# Designing a minibinder against a YggT family protein

The surface covered by the binder is mostly helical, with a stretch of loop at one side. Aliphatic and aromatic side chains make up much of it, interspersed with polar ones. It belongs to a YggT family protein from Halanaerobiales.

Target sequence: MYALIRLIDLSFTIYTWILIARVISSWVSPPMHNSNVRKIMKFIYEVTEPVLAPIRRMLPTGNIGIDLSPLIAFIAINIIHNSLLRILRRLLLY

Starting binder, 89 residues: SHLEVLMAKTLIDLLRAIEAGDIEAAIPHAKKLADVAEALVEEVEPNAPSPESYLAALPTIIMYKLIAAMAKKVHKRVEEIYAEEKASQ

Predicted structure:
């Protein structure tokens, strides 16, 4: 049970870092002339887009010109992470 | 925490206002979302930071800082839209 909690916490932490990188890359211009940077950006996009794209499709009626999907993704991931850990810790107390 | 619930509730209120086209109502919701995210940064930051305690909290701190930054962008954008609507008619 403790190993599962640590694995879940690590997985959410890693995904949070990847999502942070996705958001920062959308605000700055990564040096895409470097082949290693291109590979890293492709990986980040491929890992995050399955989460961001469904959220984006659900929000077409909002404010025009701003993609709100990263904001919602951050909040949703934080809620899911904390809720899941809370539930698992309750199970361990028995 | 209470602030995390408030952040989620404020986001829902913001989305409902945007969806309804009520740009005037969206302005305070976007500002409140930014303020709540900034408060969460302070809640998570260690009081007496060692390198280990700071590194453990770092992704969460950055996440809340980015949420605050995005909320500020939305706040500015909805203010611009509202001002354009009033100026045009």

The complexes are computer models, and every binding outcome is a prediction drawn from them rather than a measurement. Each step mutates the template, meaning the best design so far, and is compared with it. All mutations are in the binder, which meets the target mainly through its first and third helices.

## Step 1: Met7Glu/Ala71Met

What follows from placing a charge in helix 1 and a longer side chain in helix 3?

Prediction: Affinity falls steeply in the model. Glu7 touches target Ile75, as methionine did, and Met71 packs more closely against target Leu71 than alanine did. However, binder Leu11 and Leu33 lose target Ile75 and Leu71, respectively. A carboxylate probably suits this oily patch poorly, though either mutation could be responsible.

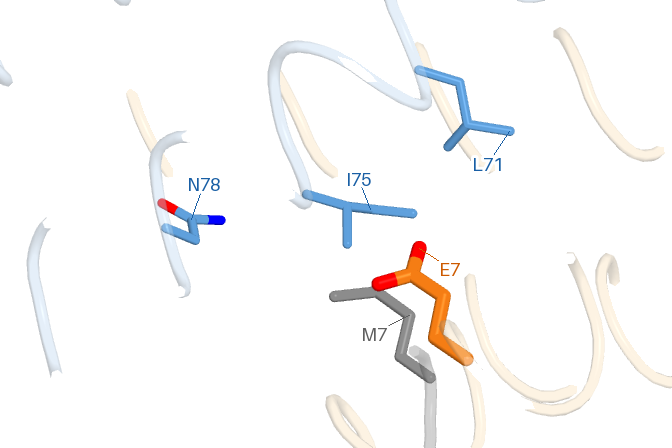
Met7Glu beside target Leu71, Ile75 and Asn78, with the old side chain gray, the new one orange and target residues blue. Dashes in these pictures mark polar contacts in a single prediction; the text counts only contacts that most of the models share.

## Step 2: Arg77Phe

How does an aromatic ring compare with arginine late in helix 3?

Prediction: The mutant is inferior by the score. Phe77 keeps arginine's contact with target Ile66 and adds Ile64, but binder Glu4 loses its hydrogen bond to target Asn78, and binder Lys73 leaves target Trp27. A flexible, polar-tipped side chain may suit this loop edge better.

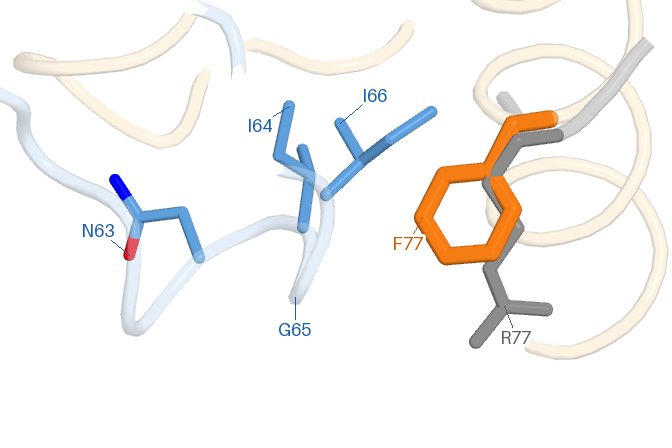
Arg77Phe near target Asn63, Ile64, Gly65 and Ile66.

## Step 3: Ile18Leu/Ile81Pro

What happens when two isoleucines beside the target's loop change, in helices 1 and 3?

Prediction: This design is far inferior by the score. Both isoleucines only grazed the target. Leu18 now rests on target Ile64, while Pro81 makes no lasting contact. Proline lacks the backbone NH needed within a helix and may distort helix 3, but its effect is not isolated.

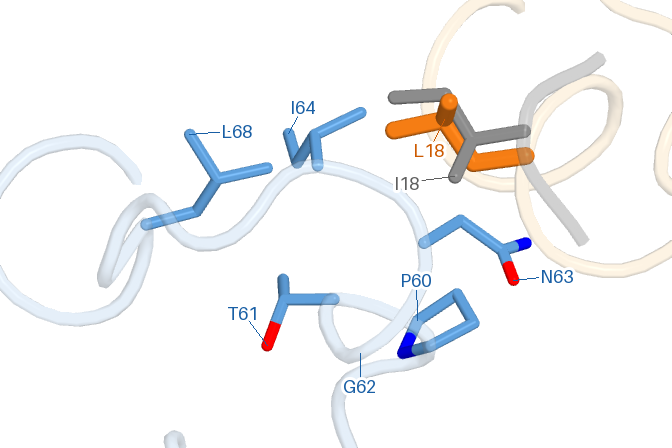
Ile18Leu beside target residues Pro60 through Ile64, and Leu68.

## Step 4: Pro59Ser

What does serine do in place of proline early in helix 3?

Prediction: Predicted affinity rises, and this design becomes the template. Proline touched target Trp17, whereas serine touches both Thr16 and Trp17. The backbone of binder Leu55 gains a hydrogen bond to target Trp17, and binder Ala56 meets target Thr13. A small residue without proline's backbone constraint may let the helix settle closer.

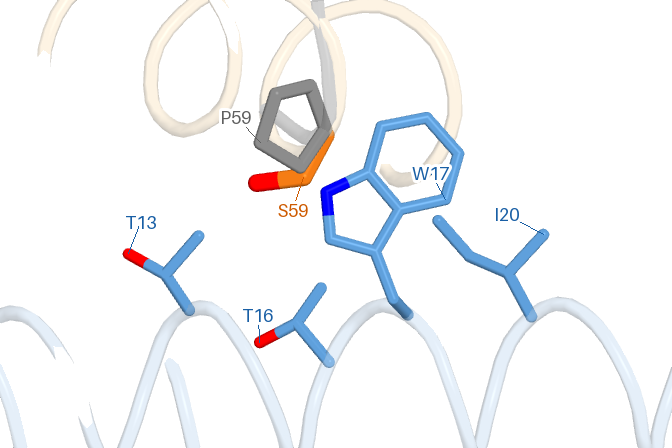
Pro59Ser with target Thr13, Thr16, Trp17 and Ile20.

## Step 5: Leu55Phe/Ser59Asn

How do two larger side chains fare near target Trp17?

Prediction: Computed affinity falls. Asn59 adds target Thr13 to serine's contacts, but position 55 loses its backbone hydrogen bond and has no stable contact left. Binder Ala56 also leaves target Thr13. The added bulk may displace this end of the helix.

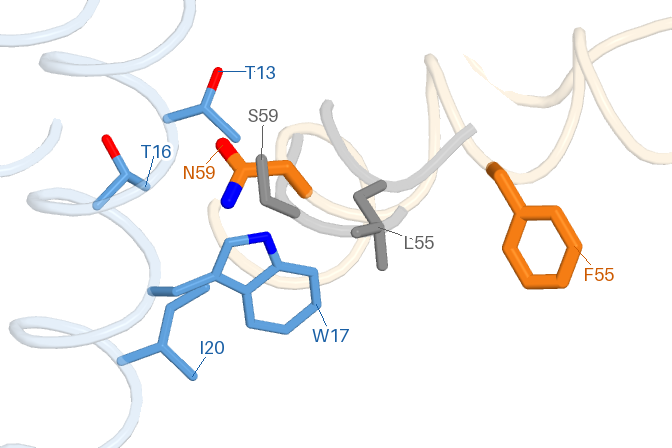
Ser59Asn and Leu55Phe near target Thr13, Thr16, Trp17 and Ile20.

## Step 6: Glu4Lys/Arg77Ile

What comes of reversing a charge in helix 1 and removing one in helix 3?

Prediction: The result is markedly inferior by the score. Lys4 gives up glutamate's hydrogen bond to target Asn82. In this template Arg77 packs against target Ile64 and Ile66 and hydrogen-bonds to the Ile64 backbone, whereas Ile77 retains only Ile66. Either loss could matter.

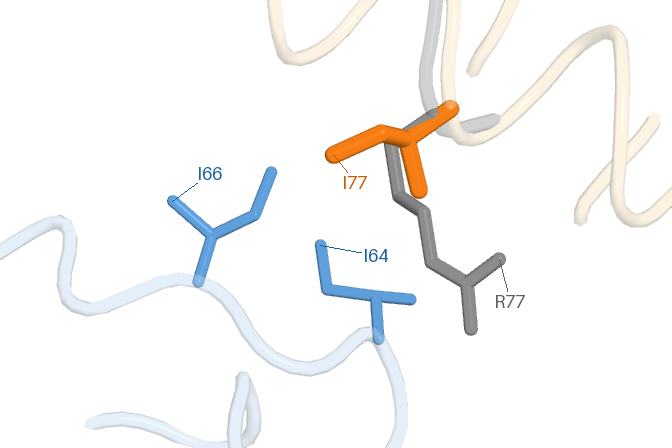
Arg77Ile beside target Ile64 and Ile66.

## Step 7: Leu58Tyr/Met63Lys

How does helix 3 respond to a new ring and a new positive charge?

Prediction: Modeled affinity drops. Tyr58 lies against target Trp17, as leucine did. Met63 spanned target Thr16, Phe74 and Asn78, but Lys63 keeps only Phe74. Lysine's charged tip probably fills this site less well, although the tyrosine may contribute too.

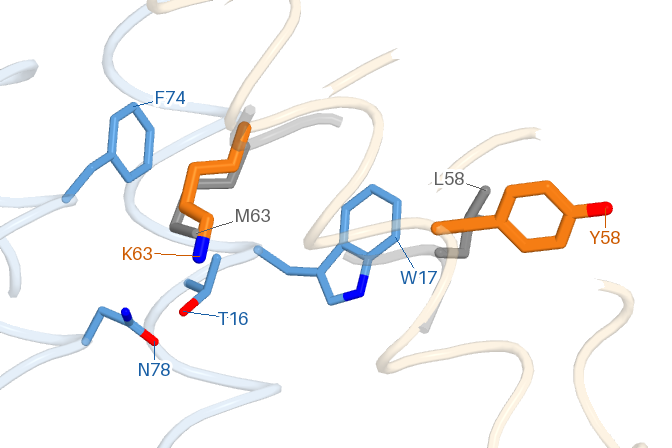
Met63Lys and Leu58Tyr with target Thr16, Trp17, Phe74 and Asn78.

## Step 8: Leu55Phe

What does this phenylalanine, near the start of helix 3, do on its own?

Prediction: The two designs are about level by the score, so the template stays. Phe55 keeps the backbone hydrogen bond to target Trp17 and adds packing against Thr13 and Trp17, without evident benefit. This points to Asn59, alone or in combination, as the problem in step 5.

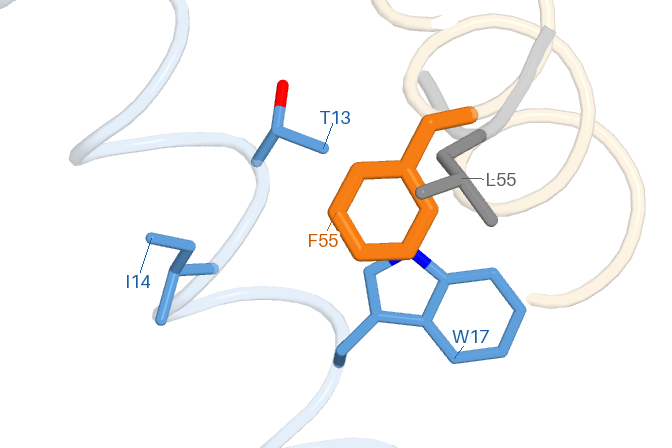
Leu55Phe near target Thr13, Ile14 and Trp17.

## Step 9: Leu11Met/Lys73Met

What changes with a methionine in each of helices 1 and 3?

Prediction: Predicted affinity is essentially unchanged, and neither mutation is kept. Met11 covers target Leu71, Ile72 and Ile75 just as leucine did. Met73 takes over lysine's contact with target Trp27, suggesting that this contact depends more on a long side chain than on charge.

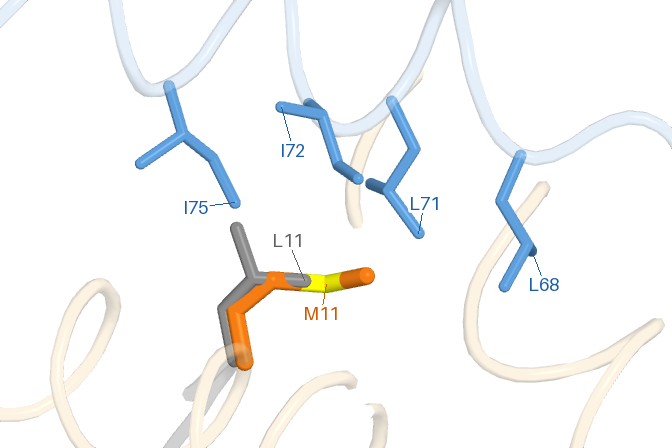
Leu11Met with target Leu68, Leu71, Ile72 and Ile75.

## Step 10: Ser59Leu

How does a hydrophobic side chain compare with serine opposite target Thr16 and Trp17?

Prediction: Expected affinity falls sharply. The new leucine adds target Thr13 to those two contacts, but binder Leu55 loses its backbone hydrogen bond to target Trp17. Asparagine showed the same pattern, suggesting that space here is limited whatever the polarity.

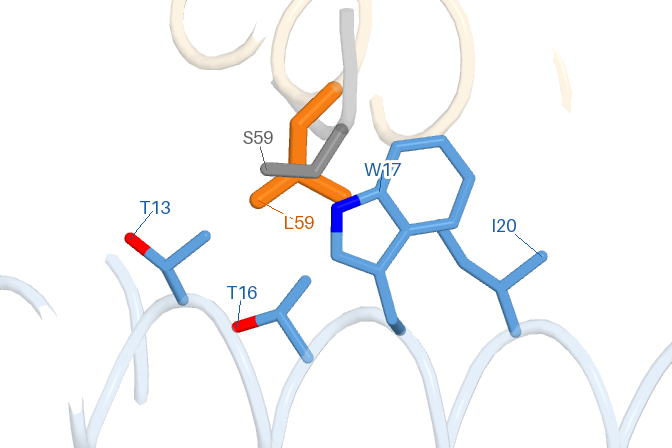
Ser59Leu facing target Thr13, Thr16, Trp17 and Ile20.

## Step 11: Leu15Met/Met70Ala

What results from lengthening a side chain in helix 1 and shortening one in helix 3?

Prediction: By the score, the pair is greatly inferior. Met15 adds target Pro60 and Leu68 to leucine's contacts with target Leu59 and Ile72. Met70 bridged target Trp27, Pro70, Leu71 and Phe74, but alanine reaches only Trp27. Emptying that hydrophobic site is the likelier cause.

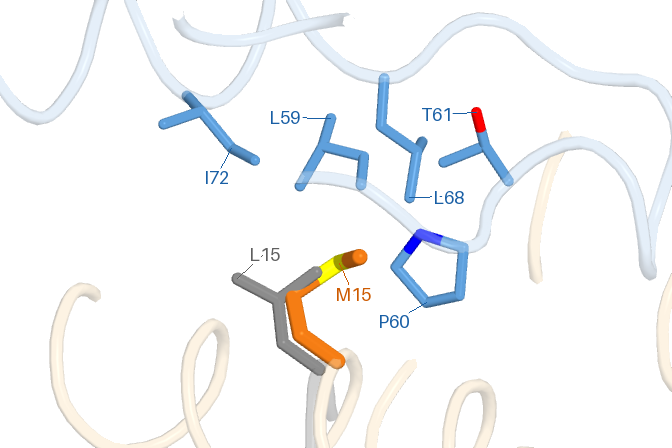
Leu15Met among target Leu59, Pro60, Thr61, Leu68 and Ile72.

## Step 12: Glu4Gln/Glu19Leu

What is the effect of removing a negative charge from each end of helix 1?

Prediction: This design is superior by the score and becomes the template. Gln4 hydrogen-bonds to target Asn78 as well as Asn82, plausibly because an amide can both donate and accept. Leu19 extends glutamate's contact with target Pro60 to target Leu59, a sensible nonpolar match, although binder Leu15 loses that leucine. Neither mutation can be credited alone.

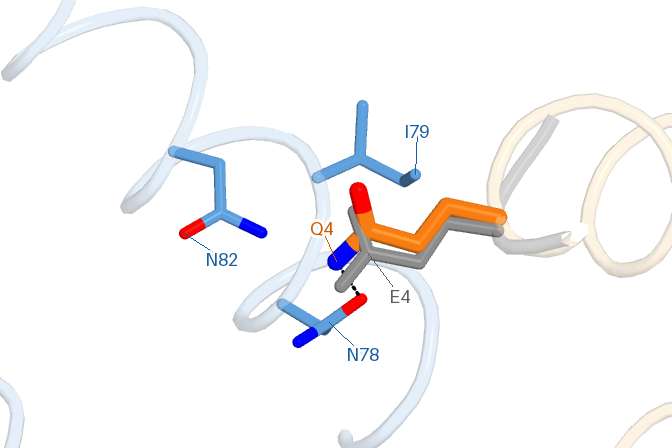
Glu4Gln beside target Asn78, Ile79 and Asn82.

## Step 13: Met70Trp

How does tryptophan fare in this hydrophobic site on helix 3?

Prediction: Computed affinity suffers a large fall. Trp70 keeps target Trp27, Pro70 and Leu71, and adds Val23 and a hydrogen bond to the Asp67 backbone, but loses Phe74. Alanine also lost that contact, so methionine's size and flexibility may be what allow it to span the site.

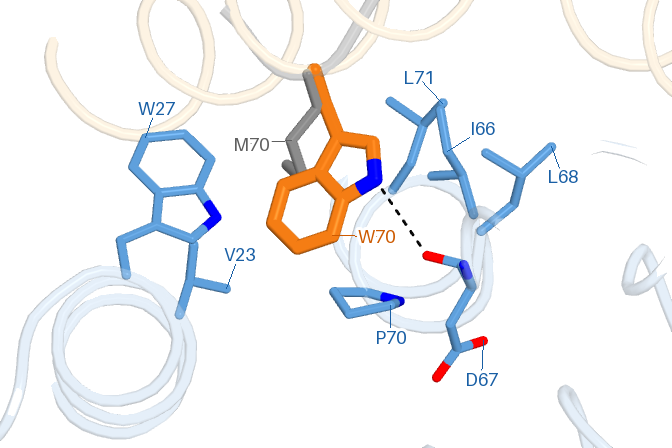
Met70Trp with target Val23, Trp27, Asp67, Pro70, Leu71 and neighbors.

## Step 14: Leu66Met/Arg77Met

What do two methionines along helix 3 bring?

Prediction: The design is far inferior by the score. Met66 holds target Val23, Trp27 and Phe74 but loses leucine's contact with Ile20. Met77 keeps target Ile66 while losing Ile64 and its backbone hydrogen bond, and binder Leu19 parts from the target's loop. Both mutations may contribute.

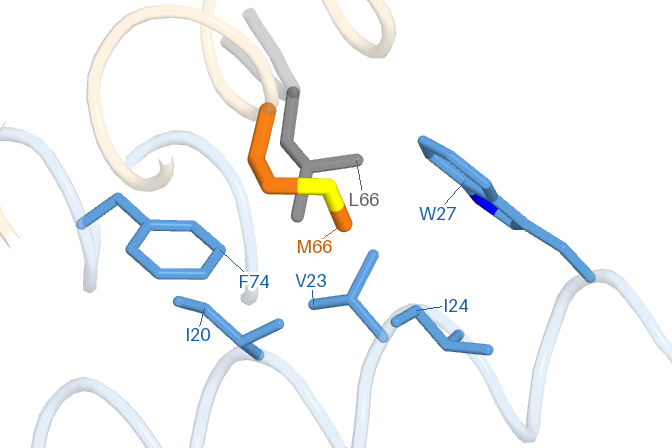
Leu66Met near target Ile20, Val23, Ile24, Trp27 and Phe74.

## Step 15: Ile67Leu

What happens when a residue in the middle of helix 3 becomes its isomer?

Prediction: Predicted affinity declines. Both side chains touch target Leu71, Phe74 and Ile75, so the contacts do not explain the result. Isoleucine's branching may simply fit better.

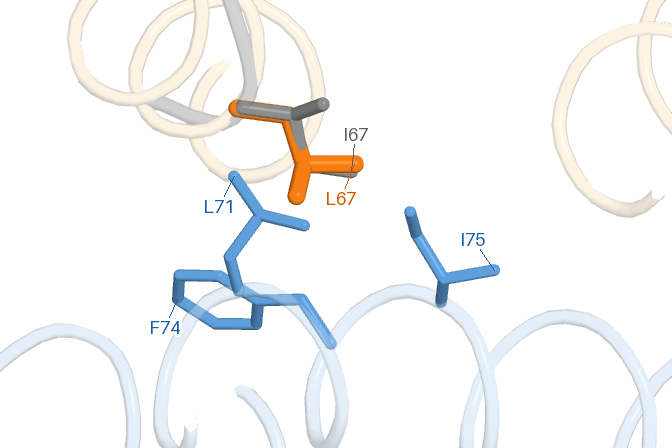
Ile67Leu against target Leu71, Phe74 and Ile75.

## Step 16: Val5Pro/Ala56Lys

How do a proline early in helix 1 and a lysine early in helix 3 fare together?

Prediction: Modeled affinity rises, making this the template. Position 5 has no stable target contact before or after. Ala56 only brushed target Thr13, whereas Lys56 forms a salt bridge with target Asp9. Binder Glu52 also pairs with target Arg6, while binder Gln4 loses its bond to target Asn78. Charge pairing is a plausible explanation, though the proline's share is unknown.

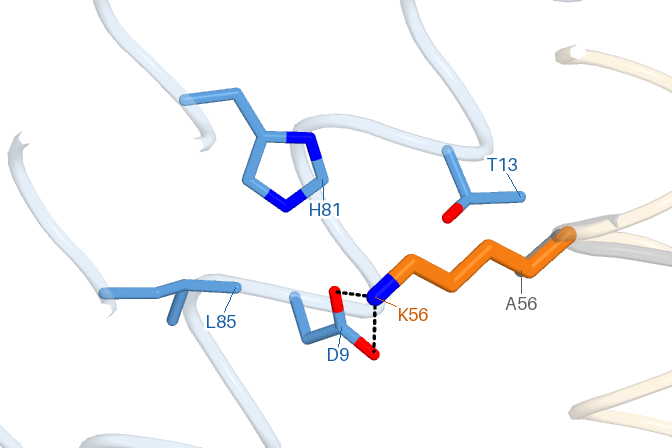
Ala56Lys with target Asp9, Thr13, His81 and Leu85.

## Step 17: Met63Tyr

What does an aromatic ring do in this helix 3 site?

Prediction: Tyrosine is much inferior by the score. It retains methionine's contacts with target Thr16, Phe74 and Asn78 and adds hydrogen bonds to the target backbone. Yet binder Leu55 loses its bond to target Trp17, and binder Leu66 leaves target Val23. The rigid ring may shift the helix.

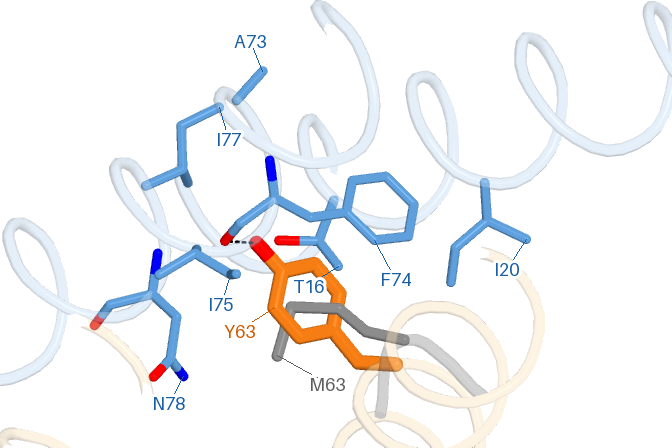
Met63Tyr among target Thr16, Ile20, Phe74, Asn78 and neighbors.

## Step 18: Gln4Glu/Lys73Arg

What follows from restoring glutamate in helix 1 and exchanging basic residues in helix 3?

Prediction: Expected affinity holds roughly steady, and the template stays. Glu4 preserves the hydrogen bond to target Asn82, and Arg73 the packing on target Trp27, though binder Tyr64 loses target Asn78. This hints that Leu19 mattered more than Gln4 in step 12, without isolating it.

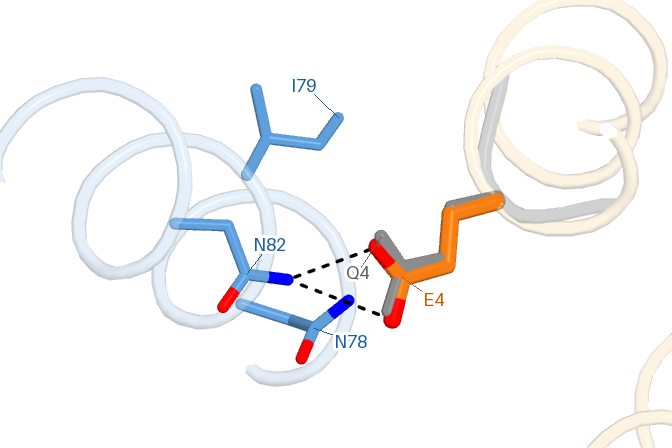
Gln4Glu near target Asn78, Ile79 and Asn82.

## The final design

The best design comes from step 16 and carries Glu4Gln/Val5Pro/Glu19Leu/Ala56Lys/Pro59Ser. It is far superior to the start by the score, and its interface is modeled with confidence.

Final binder sequence: SHLQPLMAKTLIDLLRAILAGDIEAAIPHAKKLADVAEALVEEVEPNAPSPESYLKALSTIIMYKLIAAMAKKVHKRVEEIYAEEKASQ

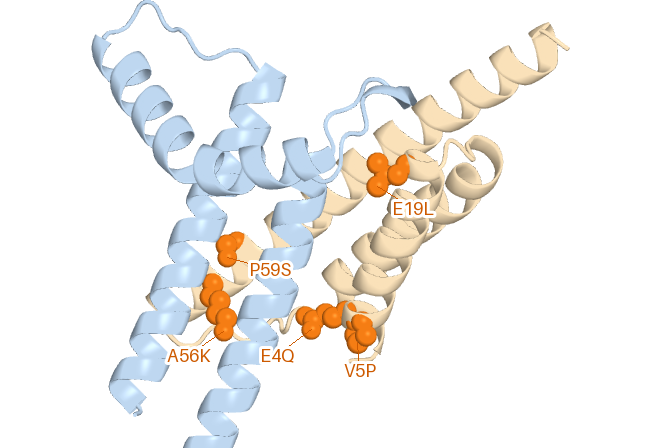
The final complex, with the target pale blue, the binder pale orange and side chains that differ from the start as orange spheres.

## What this target wants from a binder

The predictions favor a closely fitted hydrophobic center. Binder Met63, Leu66, Ile67 and Met70 surround target Phe74, while binder Met7 and Leu11 cover target Ile75. Methionine appears acceptable at position 11, but positions 63 and 70 favor their methionines over the aromatic rings tried, and position 67 favors isoleucine over leucine.

Near target Trp17, the models favor a small serine at binder position 59, with the backbone of position 55 available for hydrogen bonding. Along the target's loop, they favor Arg77 for its packing and backbone hydrogen bond, and probably a nonpolar residue at binder position 19.

At the edges, the favored design pairs binder Lys56 with target Asp9 and binder Glu52 with target Arg6. Glutamine or glutamate at binder position 4 can bond to target Asn82, and several long side chains at position 73 can rest on target Trp27.

The predictions argue against bulk at binder position 59. Less certainly, because these mutations came in pairs, they disfavor charge at 7 or 63, alanine at 70 and proline at 81. Added contacts alone are a poor guide, since several mutants touch more of the target while predicted affinity falls.